A cysteine at the end of a helix, just ahead of a short loop, is the landmark of the site examined here. It belongs to the target, a bacterial MAE-28990/MAE-18760-like HEPN domain-containing protein, and the binder is a nanobody of 112 residues.

Target sequence: MEELKRLEELTEMDEKHRLVGAICGAVPSLERMHDVLSKERLNGQVPEVIRNQFNVARNMALYTYYFYALAPEVNLKTYTLIEHALKLKTKPEKHMMLARLLRAALRNGWISDAGFRHIDNPSQDNEWCKAMLKSIPELRNSQAHGSSMLIGDCIDHISICADFINQLFPDDKSGQ

Starting binder sequence: EVQLVESGGGLVQAGGSLRLSCVASGIILVFKIVAWYRQPPGNERDWVATIRSRDTYYADSVKGRFTVSRDNAKNTLYLQMNSLEPEDTATYYCWDFFNNIWGQGTLVTVSS

The predicted pose of the binder on its target:
């Protein structure tokens, strides 16, 4: 059960990190989290409104050091960022559901398994992108409805979000 | 709707190798902290290995012999077990830490 933090607890590491550390062999350091997050960047071609909101997401992720339960909110923000970036890229004339936007991105070749750093051996069939098409709309809807299903570490959501959005808006030398 | 299904267990001679699989549905493994645990006959579950993002962690008893990996495209977790010993005999489980979801397990028997 989450309670309002006491004033003196506001600048202390969230104790949930110790529980996770017992399984992973280490607790985070704020300096390491900042270093990791500082390397997650969007291309300059990404619209400013998206870049600003991505920085909000990175700051929220950093503050999970102090409040671990903030991590699901970071995850939700990455899903809404992906949706917003897709709408800016596709410029649909009428409302399109996230699932349709994702299918359009794959069909148009804007995203592929090769564009994601977490995929070591990208397939020509884009197996991960196809799985993502099925999962992200459900995850977004579940979080938006206040689901109690917990989703773990938010750093990978930030990284995957960046890879997704950077593929939609590649830098000039890669955007031919 | 969330499921973890282990497979790949069986009978193997000491010194042999075996690869276990854990197929996930209803969750995306790359977003999760996922672990292998094992339960020797008549004993409690012991931690074996954990994968978090790209980092892997191992119990001292299995370091250098076992390797945990994840195929993100197939949403599948693996445990490669080499140089197996009779004391590795156990039911092996994959576990989603944050949601406290366990698979049903796969039995590994290592004979001398």
């Amino acid at each position: 059960m989450e309670e309002l933090k006491r004033l003196e607890e506001l600048t202390e590491m969230d104790e949930k990190h110790r529980l996770v550390g017992a399984i992973c062999g280490a607790v985070p350091s704020l300096e390491r989290m900042h270093d990791v997050l500082s390397k997650e960047r969007l291309n300059g071609q990404v619209p400013e409104v998206i870049r600003n909101q991505f920085n909000v997401a990175r700051n929220m992720a950093l503050y999970t050091y102090y409040f671990y339960a903030l991590a699901p909110e970071v995850n939700l923000k990455t899903y809404t960022l992906i949706e917003h970036a897709l709408k800016l890229k596709t410029k649909p004339e009428k409302h399109m559901m996230l699932a349709r936007l994702l299918r359009a991105a794959l069909r148009n070749g804007w995203i592929s398994d090769a564009g994601f750093r977490h995929i070591d051996n990208p397939s020509q069939d884009n197996e991960w992108c196809k799985a993502m098409l099925k999962s992200i709309p459900e995850l977004r809807n579940s979080q938006a409805h206040g689901s109690s299903m917990l989703i773990g570490d938010c750093i990978d959501h930030i990284s995957i979000c960046a890879d997704f959005i950077n593929q939609l808006f590649p830098d000039d030398k890669s955007g031919q | 709707e969330v499921q973890l299904v282990e497979s790949g267990g069986g009978l193997v001679q000491a010194g042999g190798s075996l690869r276990l699989s854990c197929v996930a549905s209803g969750i995306i493994l790359v977003f999760k902290i996922v672990a292998w645990y094992r339960q020797p006959p008549g004993n409690e579950r012991d931690w074996v290995a954990t994968i978090r993002s790209r980092d892997t962690y191992y119990a001292d008893s299995v370091k250098g012999r076992f390797t945990v990996s994840r195929d993100n495209a197939k949403n599948t977790l693996y445990l490669q077990m080499n140089s197996l010993e009779p004391e590795d005999t156990a039911t092996y489980y994959c576990w989603d830490f944050f949601n406290n979801i366990w698979g049903q397990g796969t039995l590994v028997t290592v004979s001398s």

Every structure and binding effect described here is computed, and none is measured. Numbering runs sequentially along each chain, without an antibody scheme. Each variant makes one substitution in the parent, the best binder so far. The first parent is the starting design, which cannot be placed on the target with confidence.

## Variant 1: I27→E

Problem: I27 lies in the binder's CDR1 loop and has no reliable contacts yet. What happens to binding when the binder carries I27→E?

Solution: Binding probably stays level. The glutamate only grazes target L139, M149 and I151, nonpolar residues that offer its charge no partner. The parent is unchanged.

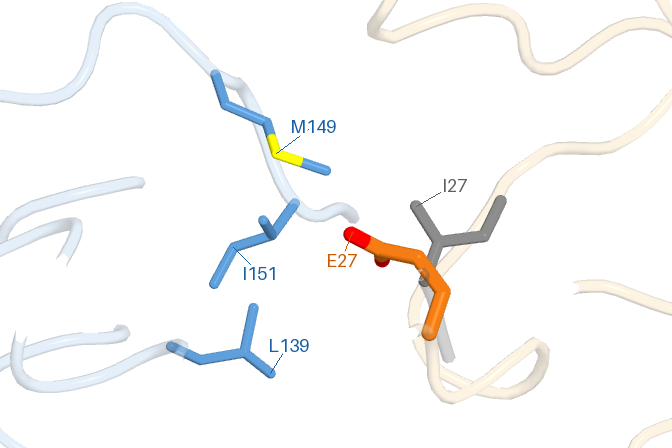
I27→E beside target L139, M149 and I151, with the old side chain in gray, the new one in orange and target residues in blue. Throughout, dashed lines are the polar contacts of just the one model drawn; the text follows the consensus of the predictions, so the two can differ.

## Variant 2: T50→W

Problem: T50 sits in CDR2, its partners also unknown. How does T50→W look for binding?

Solution: Poor; predicted binding deteriorates, and isoleucine 27 and threonine 50 both remain in the parent. The variant has no dependable pose either, so crowding by the large ring is only a guess.

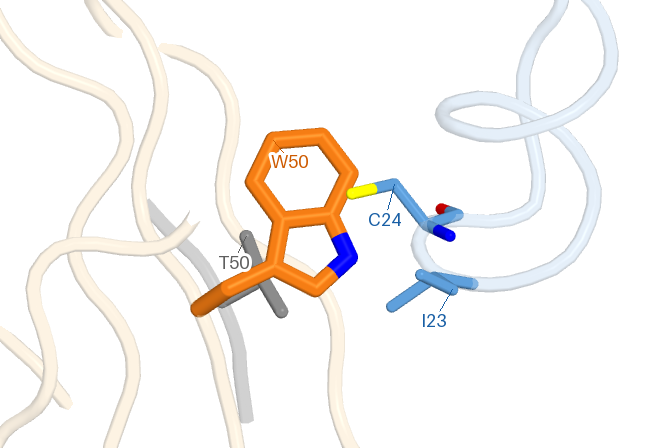
T50→W with target I23 and C24.

## Variant 3: F31→S

Problem: F31 is a CDR1 aromatic with no established contacts. What is the binding consequence of F31→S?

Solution: Decline, by prediction, so F31 stays. No trustworthy pose emerges, but serine may offer too little nonpolar surface to bury.

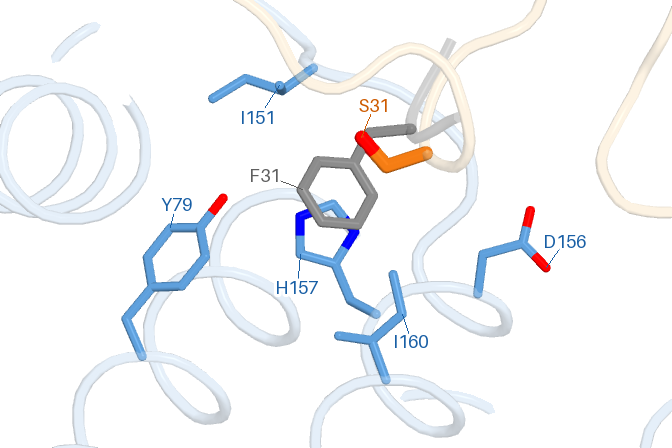
F31→S with target Y79, I151, D156, H157 and I160.

## Variant 4: K32→Y

Problem: K32, the next CDR1 residue, likewise has no assigned partner. What happens to binding with K32→Y?

Solution: Binding probably improves, and this variant becomes the parent. The binder now adopts a credible pose, with the tyrosine against target I151. Removing a positive charge from beside that nonpolar residue may be what helps.

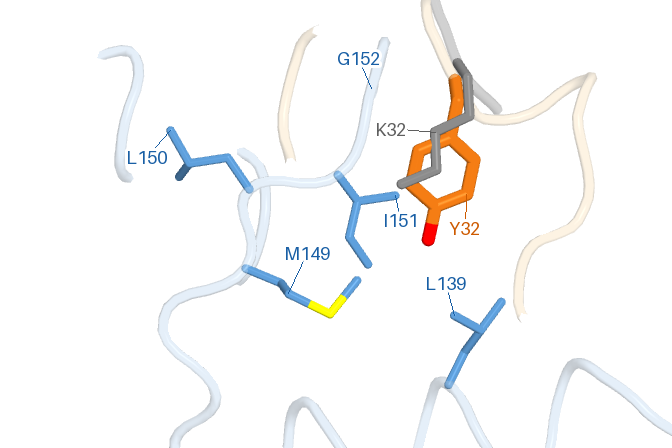
K32→Y with target L139, M149, L150, I151 and G152.

## Variant 5: F31→L

Problem: In the new parent, F31 rests against target L139, H157 and I160. How does F31→L look?

Solution: Unremarkable, with predicted binding about the same, so F31 remains. Leucine contacts target D156, H157 and I160 and forms a backbone-to-backbone hydrogen bond with D153. It seems large and nonpolar enough to stand in for the ring.

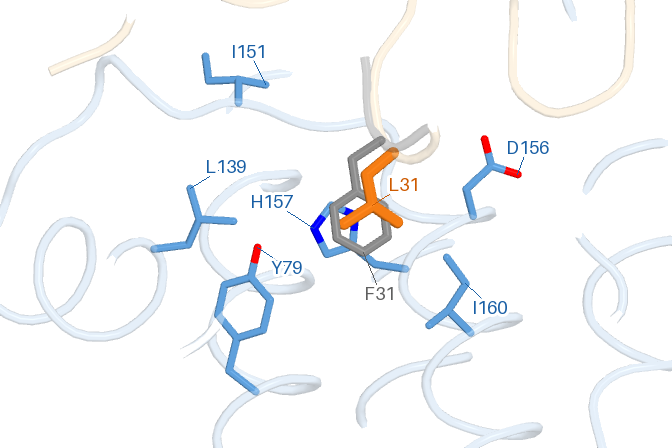
F31→L with target Y79, L139, I151, D156, H157 and I160.

## Variant 6: R52→N

Problem: R52 in CDR2 lies against target C24 and forms a salt bridge with target D153. What verdict describes the effect of R52→N?

Solution: Decline is the prediction, and the pose becomes uncertain. Short, neutral asparagine presumably cannot replace arginine's reach and charge. R52 is kept.

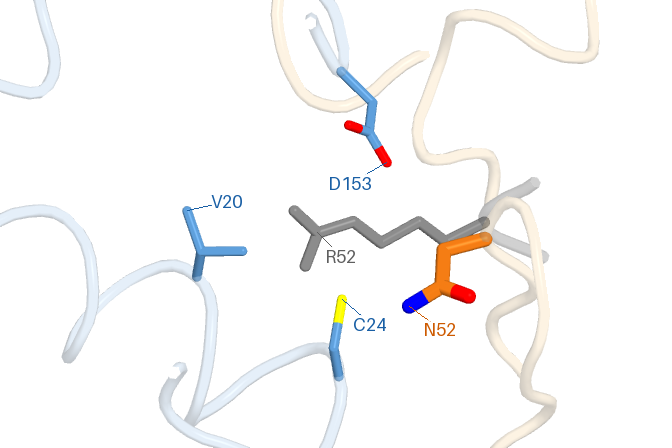
R52→N with target V20, C24 and D153.

## Variant 7: Y32→Q

Problem: The binder's Y32 leans on target I151. What happens to binding with Y32→Q?

Solution: Binding probably stays level, and Y32 is retained. Glutamine merely brushes target I151 and G152. Since it does about as well, the earlier gain may owe more to losing lysine than to adding a ring.

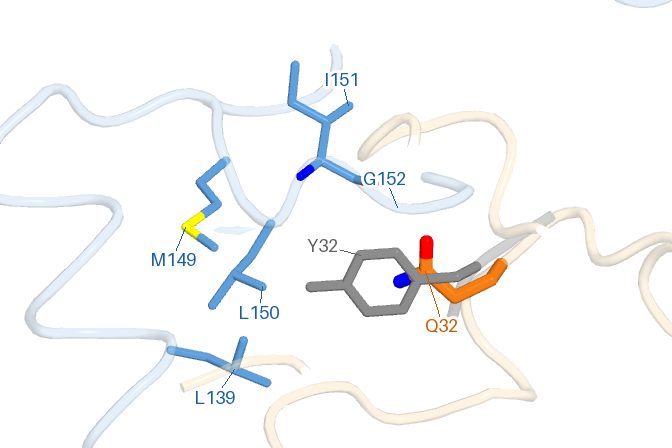
Y32→Q with target L139, M149, L150, I151 and G152.

## Variant 8: R54→F

Problem: R54 in CDR2 hydrogen-bonds to the backbone of target R117 and pairs with target D120. How does R54→F look?

Solution: Neutral, with modelled binding little changed. Phenylalanine settles against target R32, V36 and I155, and its backbone hydrogen-bonds to that arginine. The new packing may offset the lost polar contacts. The parent keeps R54.

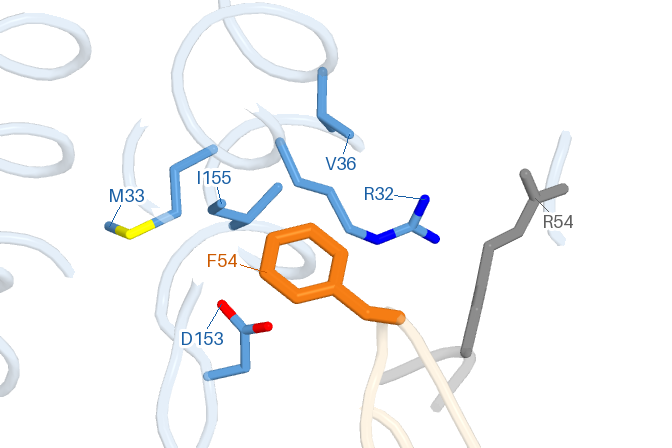
R54→F with target R32, M33, V36, D153 and I155, the old binder laid onto the new pose.

## Variant 9: T50→H

Problem: The binder's T50 now touches target I23 and hydrogen-bonds to its backbone. What is the consequence of T50→H?

Solution: None to speak of is predicted, so T50 stays. Histidine rests on target C24, while binder S53 gains hydrogen bonds to target D153 and binder R52 loses its salt bridge there. These exchanges appear to cancel.

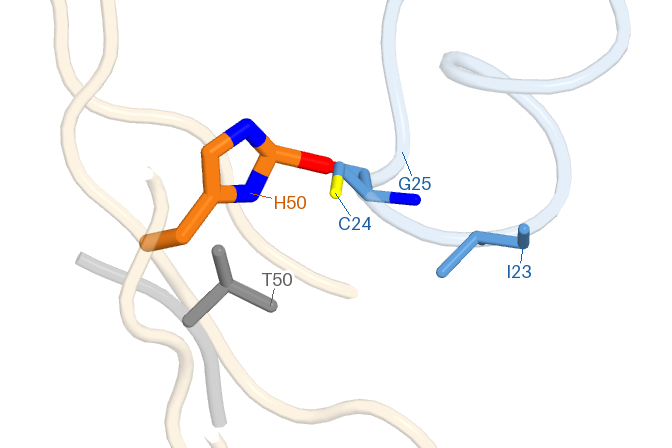
T50→H with target I23, C24 and G25.

## Variant 10: Y57→M

Problem: Y57 in CDR2 contacts target C24. What happens to binding with Y57→M?

Solution: Binding probably holds steady, and the parent keeps Y57. Flexible methionine covers target C24 and G25, suggesting that a ring is optional. Binder R52 again loses its bridge to target D153, so that pairing alone may not explain the arginine's value.

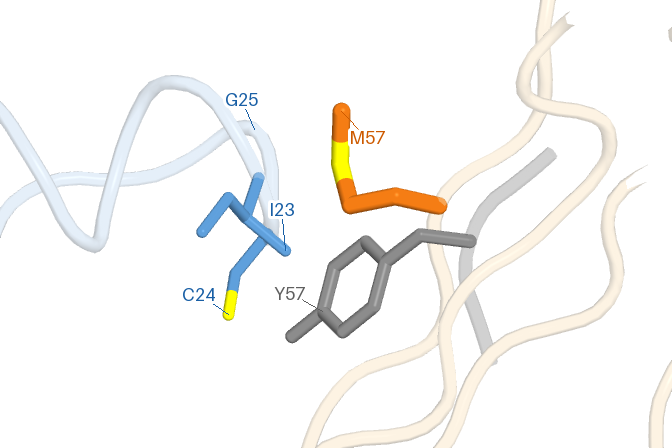
Y57→M with target I23, C24 and G25.

## Variant 11: F31→K

Problem: The binder's F31 still lies against target L139, H157 and I160. How does F31→K look?

Solution: Very poor; predicted binding deteriorates sharply, and no reliable pose remains. Burying a charge among leucine and isoleucine side chains is likely costly. F31 stays.

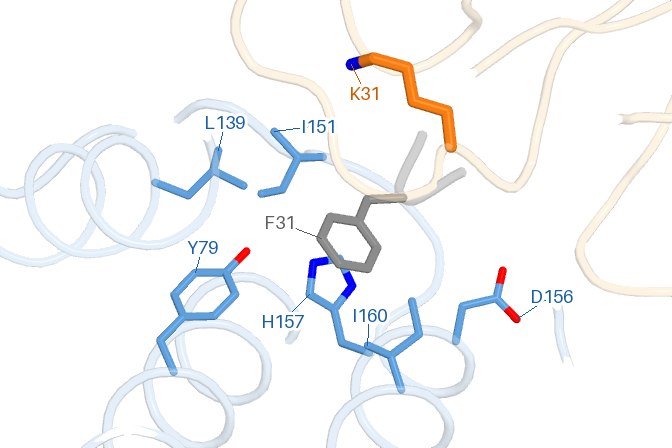
F31→K with target Y79, L139, I151, D156, H157 and I160.

## Variant 12: I28→L

Problem: I28 in CDR1 touches target M132 and S135. Which verdict sums up I28→L?

Solution: Improvement, as modelled, and this variant becomes the parent. Leucine keeps both contacts and adds target W128 and A131, perhaps because branching farther from the backbone fits this helix face better. Elsewhere, binder Y37 and W47 gain hydrogen bonds to the backbone of target I23 and C24, respectively, although binder T50 and S53 each lose a hydrogen bond.

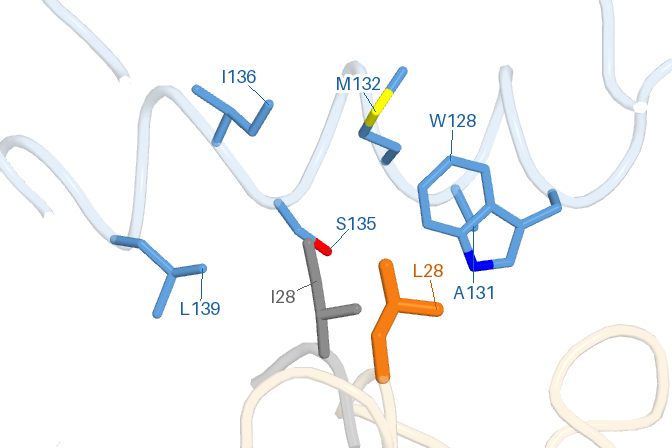
I28→L with target W128, A131, M132, S135, I136 and L139.

## Variant 13: F98→N

Problem: F98 in CDR3 lies against target M149, L150 and I151. What happens to binding with F98→N?

Solution: Binding probably improves, so N98 joins L28 and Y32 in the parent. Asparagine only skims those three target residues and G152. The contacts do not explain why giving up nonpolar packing helps.

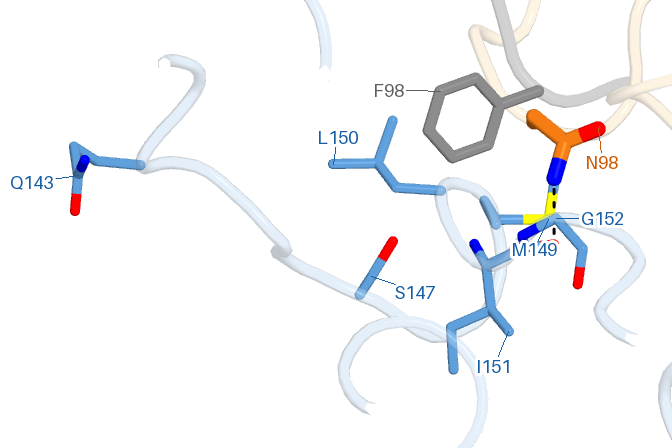
F98→N with target Q143, S147, M149, L150, I151 and G152.

## Variant 14: Y57→W

Problem: The binder's Y57 now rests on target G25 and A26. How does Y57→W look?

Solution: Unfavorable; computed binding deteriorates, and Y57 stays. Tryptophan contacts target C24 and G25 and hydrogen-bonds to the C24 backbone, but the pose shifts and binder Y37 and W47 lose their backbone partners. The double ring may need more room than tyrosine or methionine.

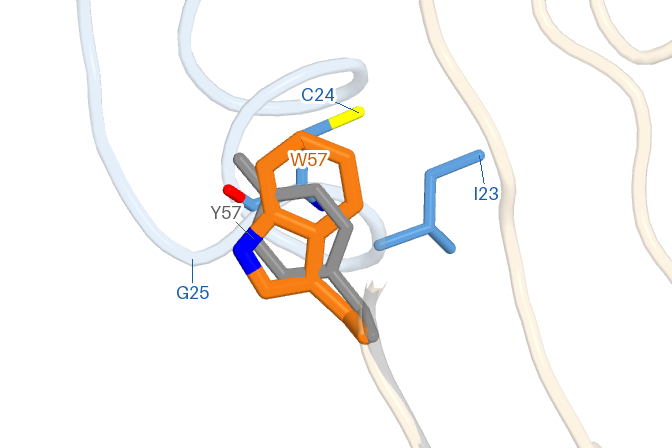
Y57→W with target I23, C24 and G25, the old binder laid onto the new pose.

## Variant 15: V30→W

Problem: V30 in CDR1 sits against target H118, D156 and I160. What does V30→W do to binding?

Solution: Decline, and the predicted drop is large. Tryptophan touches the same target residues, yet binder Y37 and W47 lose their hydrogen bonds. Its bulk may wedge the binder out of its best fit. V30 is kept.

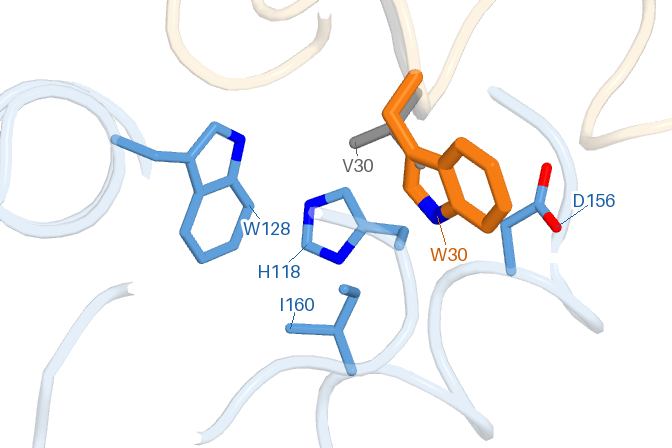
V30→W with target H118, W128, D156 and I160.

## Variant 16: F31→V

Problem: The binder's F31 continues to span target L139, H157 and I160. What happens to binding with F31→V?

Solution: Binding probably deteriorates greatly, so F31 remains. Valine reaches only target H157, and binder V30 loses contact with target D156 and I160. Unlike leucine, valine seems too short to fill the space.

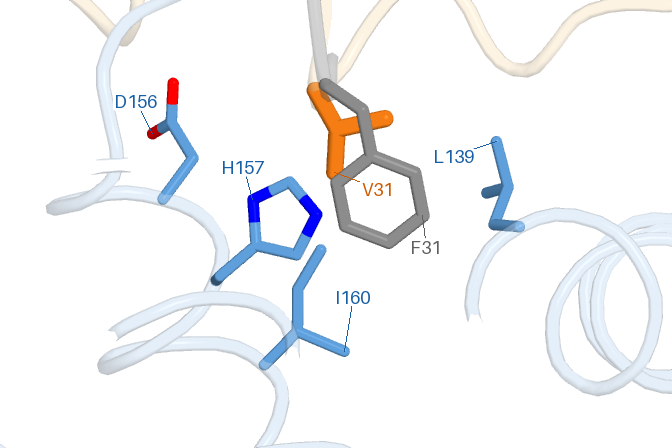
F31→V with target L139, D156, H157 and I160.

## Variant 17: F31→R

Problem: With the same target residues around the binder's F31, how does F31→R look?

Solution: Very poor; predicted binding falls steeply, and the binder can no longer be placed reliably. Arginine has length but, like lysine, presumably brings an unwelcome charge to a largely nonpolar patch. The parent stands.

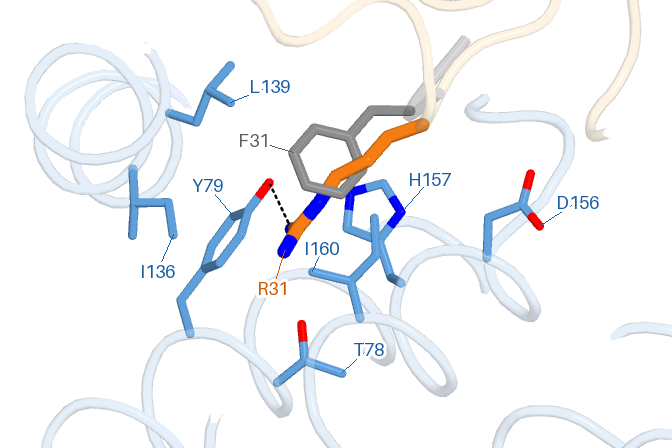
F31→R with target T78, Y79, I136, L139, D156, H157 and I160.

## The resulting design

The best design carries I28→L/K32→Y/F98→N. It is predicted to bind far better than the start, with moderate confidence in the interface.

Final binder sequence: EVQLVESGGGLVQAGGSLRLSCVASGILLVFYIVAWYRQPPGNERDWVATIRSRDTYYADSVKGRFTVSRDNAKNTLYLQMNSLEPEDTATYYCWDFNNNIWGQGTLVTVSS

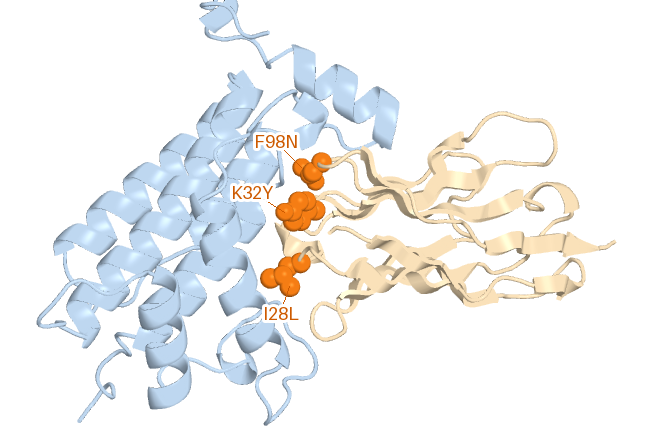
The whole final complex, with the target in pale blue, the binder in pale orange and the side chains that differ from the start as orange spheres.

## What the target wants

The predictions favor a closely fitted, nonpolar CDR1. Binder position 31 needs a large hydrophobic side chain, phenylalanine or leucine, against target H157 and I160. Leucine at 28 suits the helix bearing target W128 and M132, and compact valine suits position 30. Near target I151, the models prefer neutral tyrosine or glutamine to lysine at 32, and asparagine to phenylalanine at 98.

Around the target's cysteine, binder Y37, W47, T50 and R52 hydrogen-bond to the backbone of I23, C24 and A26. Arginine is favored over asparagine at 52, while 50 tolerates histidine and 57 methionine. Binder R54 bridges to target E40 and D156, though phenylalanine did about as well in an earlier parent. Other modelled contacts go untested, including salt bridges from binder D55 to target R32 and binder R70 to target D156, and the packing of binder W95 and F97 on target I23.

The predictions argue against small or positively charged residues at binder position 31, and against tryptophan at 30, 57 and, on weaker structural evidence, 50.